Interviewer: The starting design is a 64-residue minibinder against ribose-phosphate pyrophosphokinase.

Target: MFRLKLNDQDVFYKHFTFPGGEEHIKIQKAGIPVGHVQNVVIDAHIKSSADFIELALLVNAVRGLGNVDRLTTFHAYIPYFPYARQDRHCDFGEPLSVKWAAEFINSMNFDRVAIKDPHSHVVTSLINNVHVVPQDYIVRQYLGWFIRGNNAVLVAPDGGAAKKTEALSLSLDGVPVVYGHKNRDTKTGEIIGVSITNPELIKDCYLVVVDDICDGGRTFVELGKELQKHKPKHMTLFVTHGIFSKGLSVFDGIYDAVYADTVWWENITADGLPFKTENTGRVK

Starting binder: VNYSDLGPDETAVVVYLRKNGKSRLFLVRVPYTDDDTGEELDDDEFEDKPNRKLKKIYEDFFGQ

Predicted structure:
Amino acid sequence: MFRLKLNDQDVFYKHFTFPGGEEHIKIQKAGIPVGHVQNVVIDAHIKSSADFIELALLVNAVRGLGNVDRLTTFHAYIPYFPYARQDRHCDFGEPLSVKWAAEFINSMNFDRVAIKDPHSHVVTSLINNVHVVPQDYIVRQYLGWFIRGNNAVLVAPDGGAAKKTEALSLSLDGVPVVYGHKNRDTKTGEIIGVSITNPELIKDCYLVVVDDICDGGRTFVELGKELQKHKPKHMTLFVTHGIFSKGLSVFDGIYDAVYADTVWWENITADGLPFKTENTGRVK
Amino acid sequence: VNYSDLGPDETAVVVYLRKNGKSRLFLVRVPYTDDDTGEELDDDEFEDKPNRKLKKIYEDFFGQ
Repeated sequence: MFRLKLNDQDVFYKHFTFPGGEEHIKIQKAGIPVGHVQNVVIDAHIKSSADFIELALLVNAVRGLGNVDRLTTFHAYIPYFPYARQDRHCDFGEPLSVKWAAEFINSMNFDRVAIKDPHSHVVTSLINNVHVVPQDYIVRQYLGWFIRGNNAVLVAPDGGAAKKTEALSLSLDGVPVVYGHKNRDTKTGEIIGVSITNPELIKDCYLVVVDDICDGGRTFVELGKELQKHKPKHMTLFVTHGIFSKGLSVFDGIYDAVYADTVWWENITADGLPFKTENTGRVK
Repeated sequence: VNYSDLGPDETAVVVYLRKNGKSRLFLVRVPYTDDDTGEELDDDEFEDKPNRKLKKIYEDFFGQ
């Protein structure tokens, strides 16, 4: 279920799947403005292809309202953009999935699409009217005070994270960066070890590991164990997108703090961790 | 999903803290917009505005 606002008023809809597997929606009449709709805002945490279809159906239904016209602005907040990690050709016969996903969102004719920390610049070049909330801004909002207030070192967990971690370092007056490398068996593709560049920089420092997404967390656990060998004072993990398919307790004894901006709530509540909503300003 | 309770200018951030065998999980609202202006962020307005709620949560938990 997505959050829908018409003229800043919450509007609810029913979402259900037909027995044949088709997604469907129906906008509830309560909350629809009587007068002209000037703006439409949809906050859509997309976690599946079915969610992406739900968004398309919702936009179609909203455009079909009698008080919505071509002067109505449509804004989408899509914190996690689907298929963004599939931005290169893989094997023969495989699609360029991010291009398809971008064409699909473009067909909905949003006046603005806001996304958070996309995997690469490829998706941002394909989406019409895109607005990017970059990783370095998000990290500074959460941890800028912490990194500036301590003897901090940033950790790029692999080569894929290096460019963004270096950008974050520059935005924080050149905070030192160390790099993790996965050593793989060339025949099986299995990770056989992790190594750290310049590990002498780590001792007695406040480490902040930064990446775009966490699924089960095995990579970060293995990295964290290697980092601990160099006796850091504090271990923080930040990811923009926290799937956390194996919960948060996998980080116990490794990271002192874990931060995530966008979370698959079903995975962390299923872990049985005590959940407290401190400083939540829940909007009805 | 409790996530749907947030506004389009808001996000629910997870903070998981652990010290001395104790763990705490927090949900913290962090707006997209600059709270001082009430406007949505754009490319030229990304500046350092530390979230005071996140700082307080950390300091209270770690005794700082």

How does it sit?

Designer: Its first strand pairs with the target backbone at Asp256, Val258 and Ala260, and its second at Lys276. Its helix rests against target Tyr142, Trp145 and Phe146. All structures and outcomes here are model predictions, so experiments might show otherwise.

Interviewer: Does Phe26→Leu + Lys53→Arg leave the binder's affinity intact?

Designer: Predicted affinity actually rises sharply, making this the running best. Both positions loosen their hold, on target Glu278 and Asn279 respectively, and the binder shifts. Its Ala12 backbone now hydrogen-bonds to target Tyr142, and its Val13 meets target Tyr259. The new seating may explain the gain, but neither edit can be credited alone.

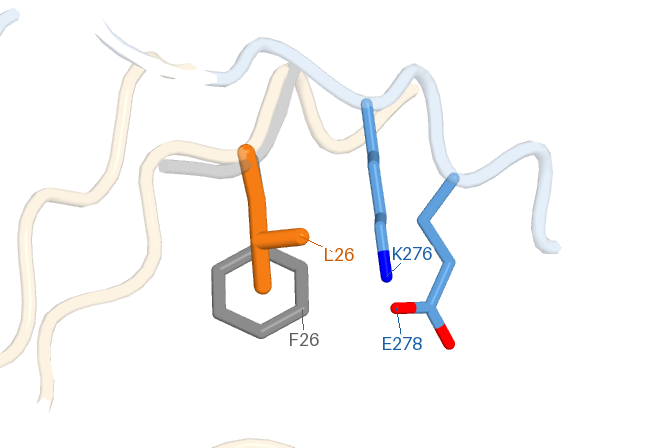
Phe26→Leu, old side chain gray and new orange, with target Lys276 and Glu278 in blue. Dashes in these pictures mark polar contacts in a single prediction; the description keeps to bonds found in a majority of the models.

Interviewer: Weaker or stronger: the binder with Pro8→Tyr?

Designer: Neither, by prediction, so proline stays. In this loop, tyrosine keeps the contact with target Tyr77 and adds Lys116, but binder Glu47 loses its salt bridge to target Arg140. The changes may cancel.

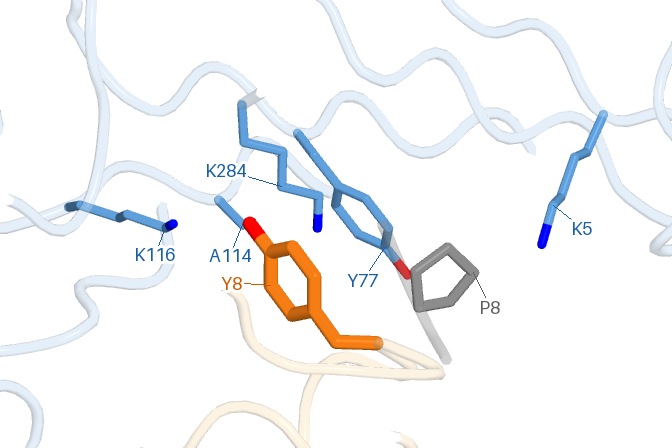
Pro8→Tyr near target Tyr77 and Lys116.

Interviewer: Real talk, is Arg18→Ala + Pro31→Tyr bad news for binding?

Designer: Yes, predicted binding suffers. On the first strand, Ala18 keeps the backbone bond to target Asp256 but cannot replace arginine's salt bridge to Asp252. On the second, Tyr31 lies against the target loop around Gly281, which proline only grazes. The lost charge pair may outweigh that, though the edits aren't separated.

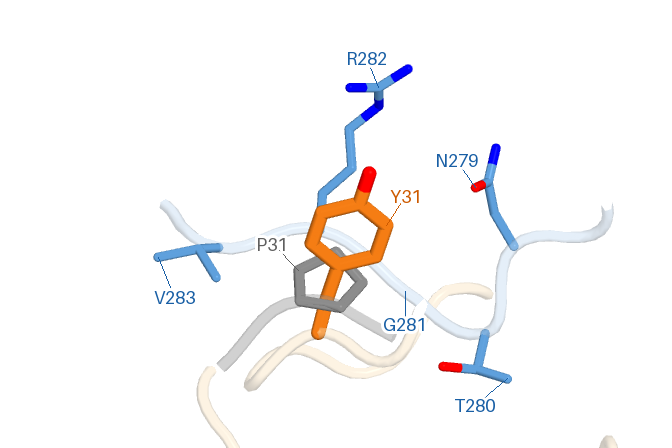
Pro31→Tyr beside target Asn279 through Val283.

Interviewer: Is Leu27→Ala predicted to improve on the running best?

Designer: No, it is a large step backward. This second-strand position still touches target Trp265 and Phe275 but no longer reaches Thr277. The binder moves, losing its Ala12 bond to target Tyr142. Leucine's bulk probably helps seat the sheet.

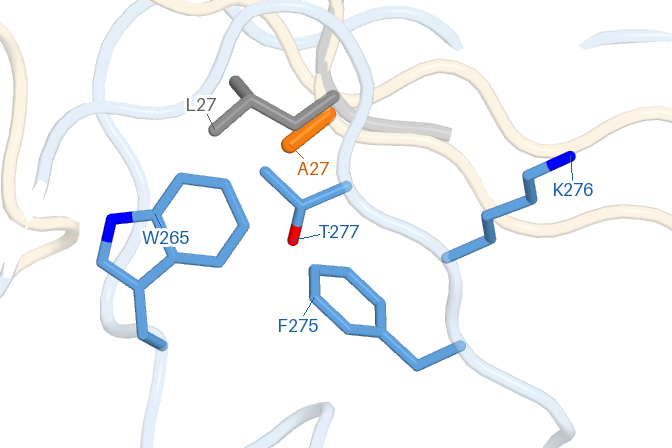
Leu27→Ala with target Trp265, Phe275 and Thr277.

Interviewer: Does Asp5→Leu + Val13→Asn leave affinity intact?

Designer: No, predicted affinity drops steeply, and the mutant has no reliable placement. In the running best, loop residue Asp5 only brushes target Lys116, while strand residue Val13 nestles against target Tyr142 and Tyr259. A polar amide may suit that aromatic patch poorly, but either edit could be responsible.

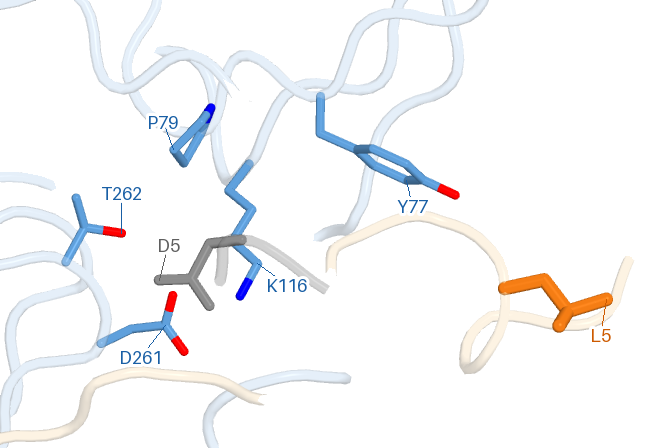
Asp5→Leu, laid onto the earlier design's pose, near target Tyr77 and Lys116.

Interviewer: Weaker or stronger with Thr11→Tyr + Asp36→Gln?

Designer: Much weaker, as modelled. First-strand position 11 touches target Tyr142 either way, and loop position 36 has no lasting partner before or after. The binder shifts, and its Ala12 bond to that tyrosine disappears. Crowding by the larger ring is one possible cause.

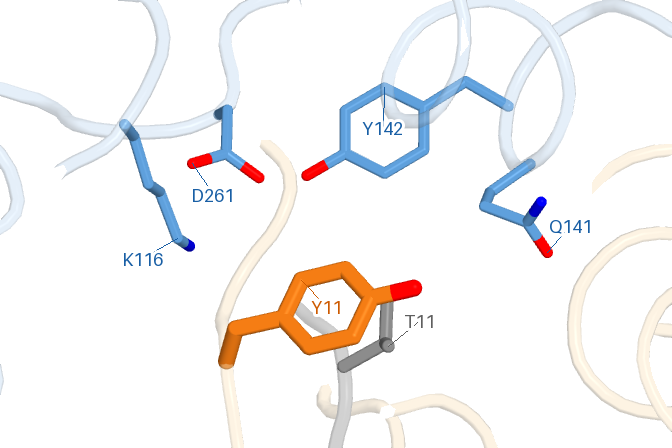
Thr11→Tyr near target Gln141 and Tyr142.

Interviewer: Is Thr37→Asp bad news for binding?

Designer: Yes, predicted binding suffers badly, and no dependable pose emerges. This loop threonine has no stable hold on the target, so contacts don't explain it. Another negative charge in an already acidic loop might disturb the binder's fold.

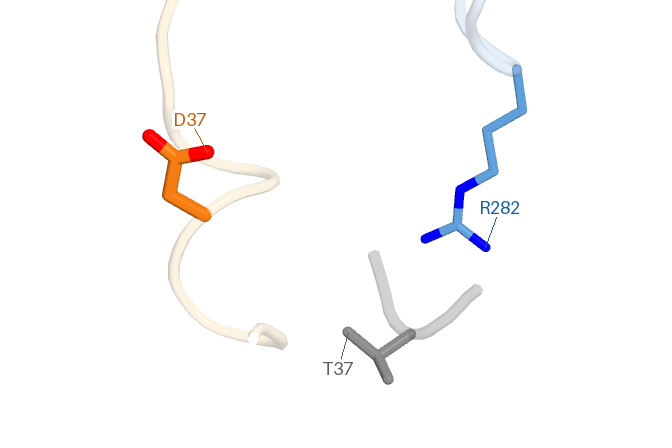
Thr37→Asp, laid onto the earlier design's pose, with target Arg282.

Interviewer: Would you expect Ala12→Ser + Gly38→Asp to beat the running best?

Designer: No, it is a big predicted step backward. The binder repositions, its residue 12 loses the backbone bond to target Tyr142, and its salt bridges to target Arg3 and Arg140 break. Loop position 38 makes no consistent contact either way. This mutant alone cannot assign the blame.

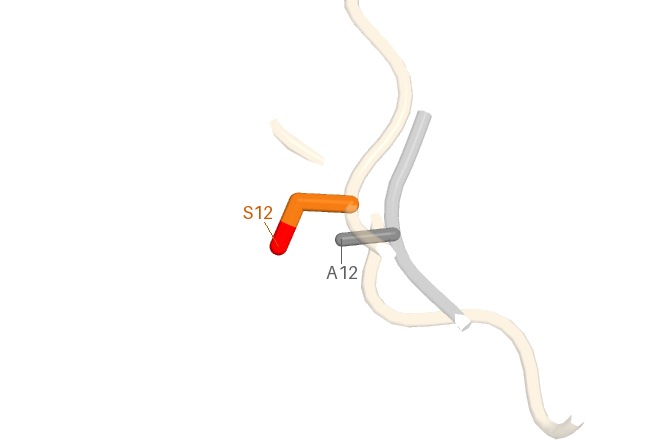
Ala12→Ser, with no target residue close enough to draw.

Interviewer: Does Ala12→Ser alone leave affinity intact?

Designer: Predicted affinity actually increases, and this becomes the running best. Ser12 keeps the backbone bond to target Tyr142, and neighbouring Thr11 adds a hydrogen bond to the same tyrosine. That may outweigh binder Leu27 losing its backbone pairing. It also implicates Gly38→Asp, alone or in combination, in the previous drop.

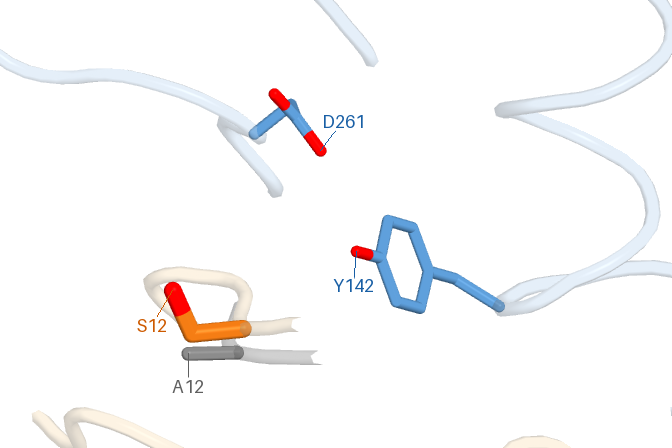
Ala12→Ser with target Tyr142 and Asp261.

Interviewer: Weaker or stronger: Pro8→Phe + Pro50→Val?

Designer: Weaker, by prediction. Phe8 keeps target Asp43 and Tyr77 and adds Arg3, Val41 and Ile42, while helix position 50 retains target Gln141 and Tyr142. However, binder Val1 and Ser4 lose contacts. Either proline may supply useful rigidity that extra packing cannot replace.

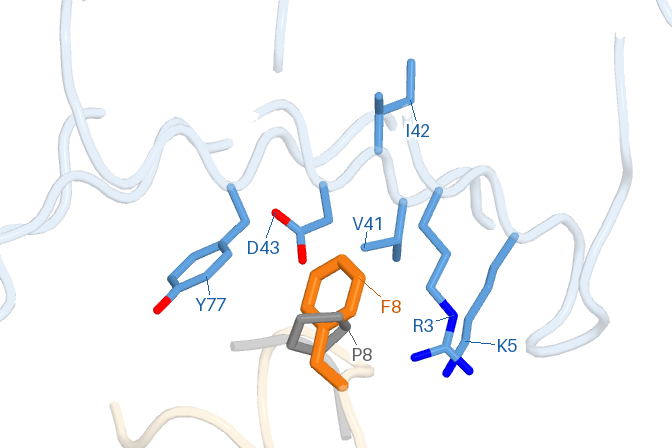
Pro8→Phe among target Arg3, Val41, Asp43 and Tyr77.

Interviewer: Frankly, is Arg18→Lys bad news?

Designer: No, it's neutral news for predicted binding, and arginine stays. Lysine preserves both the salt bridge to target Asp252 and the backbone bond to Asp256, suggesting that either long, positive side chain serves.

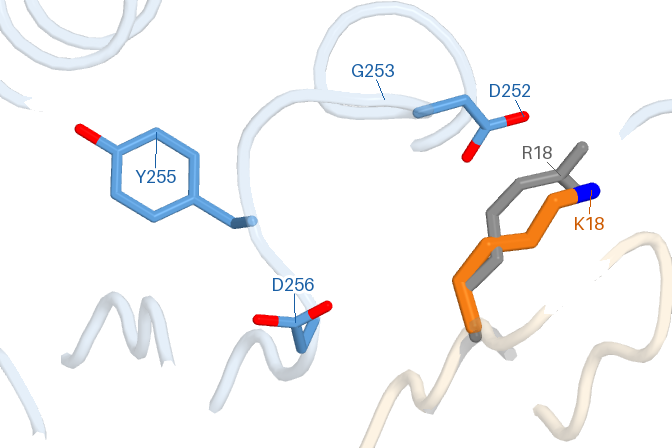
Arg18→Lys beside target Asp252 and Asp256.

Interviewer: Is Arg24→Tyr + Arg53→Tyr predicted to be an improvement?

Designer: No, roughly equal, so neither is kept. Second-strand position 24 gives up its salt bridge to target Glu278. In the helix, Tyr53 settles against target Thr280, Gly281 and Val283, a stretch arginine only skims. The gain may offset the loss.

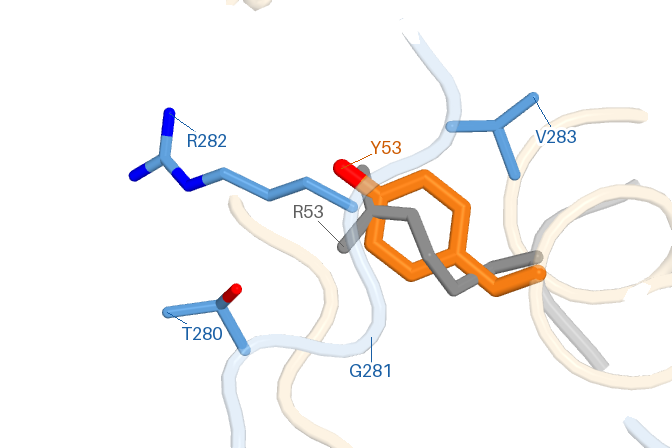
Arg53→Tyr beside target Thr280 through Val283.

Interviewer: Does Pro8→Ala leave affinity intact?

Designer: No, predicted affinity drops. Alanine keeps target Tyr77 but loses Asp43, and binder Val1 and Ser4 again lose contacts. Proline may organize this loop, although tyrosine's tolerance in the earlier design suggests it isn't always essential.

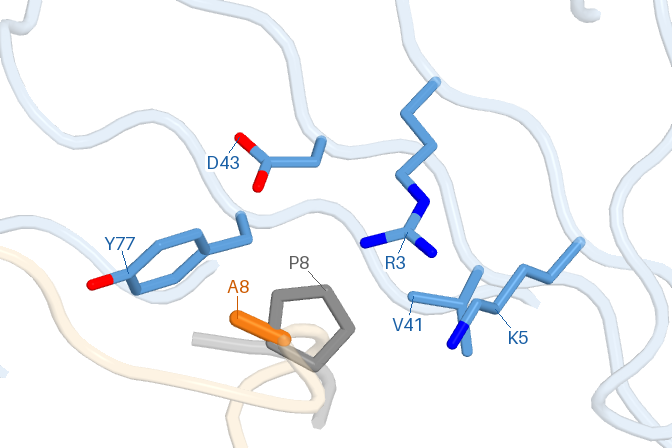
Pro8→Ala near target Asp43 and Tyr77.

Interviewer: Weaker or stronger with Leu6→Pro + Tyr16→His?

Designer: Weaker, as computed. Loop residue Pro6, which lacks a backbone amide hydrogen, loses leucine's backbone bond to target Lys116 and its contact with Tyr137. His16 keeps the strand pairing but loses the hydrogen bond to target Asp252 and the packing against Val258. Either loss could matter.

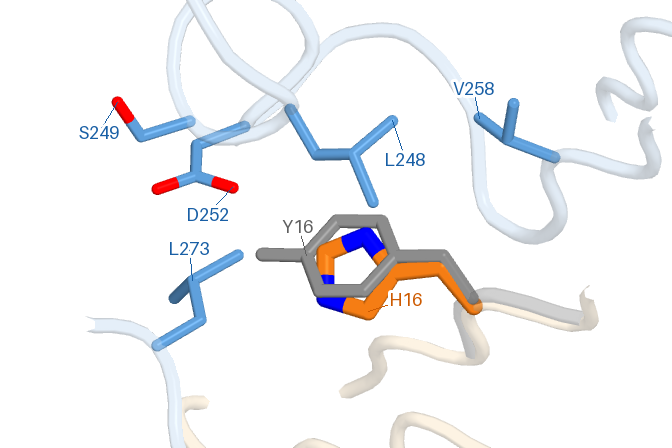
Tyr16→His with target Leu248, Asp252 and Val258.

Interviewer: Real talk, is Asp9→Ile bad news?

Designer: Yes, predicted binding suffers greatly. This loop aspartate forms salt bridges with target Arg3 and Lys5, whereas isoleucine finds no lasting partner. Binder Glu10 picks up target Arg3, apparently without making up for the missing charge.

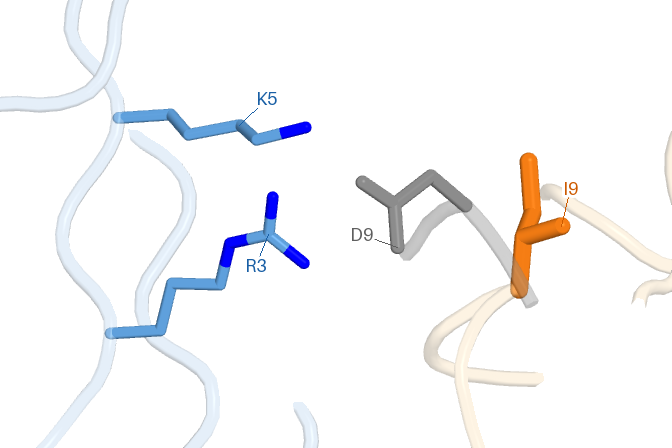
Asp9→Ile near target Arg3 and Lys5.

Interviewer: Which design comes out best overall?

Designer: The one carrying Ala12→Ser + Phe26→Leu + Lys53→Arg. It is predicted to bind far better than the start, with a confidently modelled interface.

Its sequence: VNYSDLGPDETSVVVYLRKNGKSRLLLVRVPYTDDDTGEELDDDEFEDKPNRRLKKIYEDFFGQ

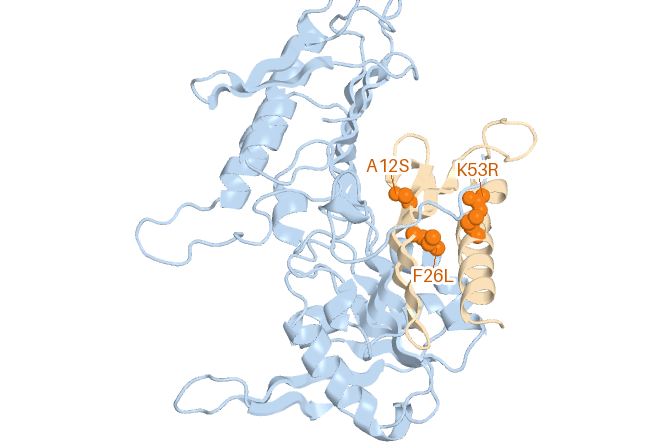
The whole final complex, target pale blue and binder pale orange, with side chains that differ from the start as orange spheres.

Interviewer: What does this target want from a binder?

Designer: The predictions favor a first strand paired with the target backbone through binder Val14, Tyr16 and Arg18, with small polar residues at 11 and 12 and hydrophobic Val13 around target Tyr142. They favor matched charges: aspartate at 9 for target Arg3 and Lys5, and arginine or lysine at 18 for target Asp252. Binder Leu26 and Arg53 are supported as a pair, and Pro8 and Leu27 both outperform alanine. The helix lays Leu54, Tyr58 and Phe62 on the target's aromatic surface, though no edit tests them.

The predictions argue against removing the charge pairs at binder positions 9 and 18, adding acid to the loop at 37 and 38, or assuming that a larger ring with more contacts makes a better binder.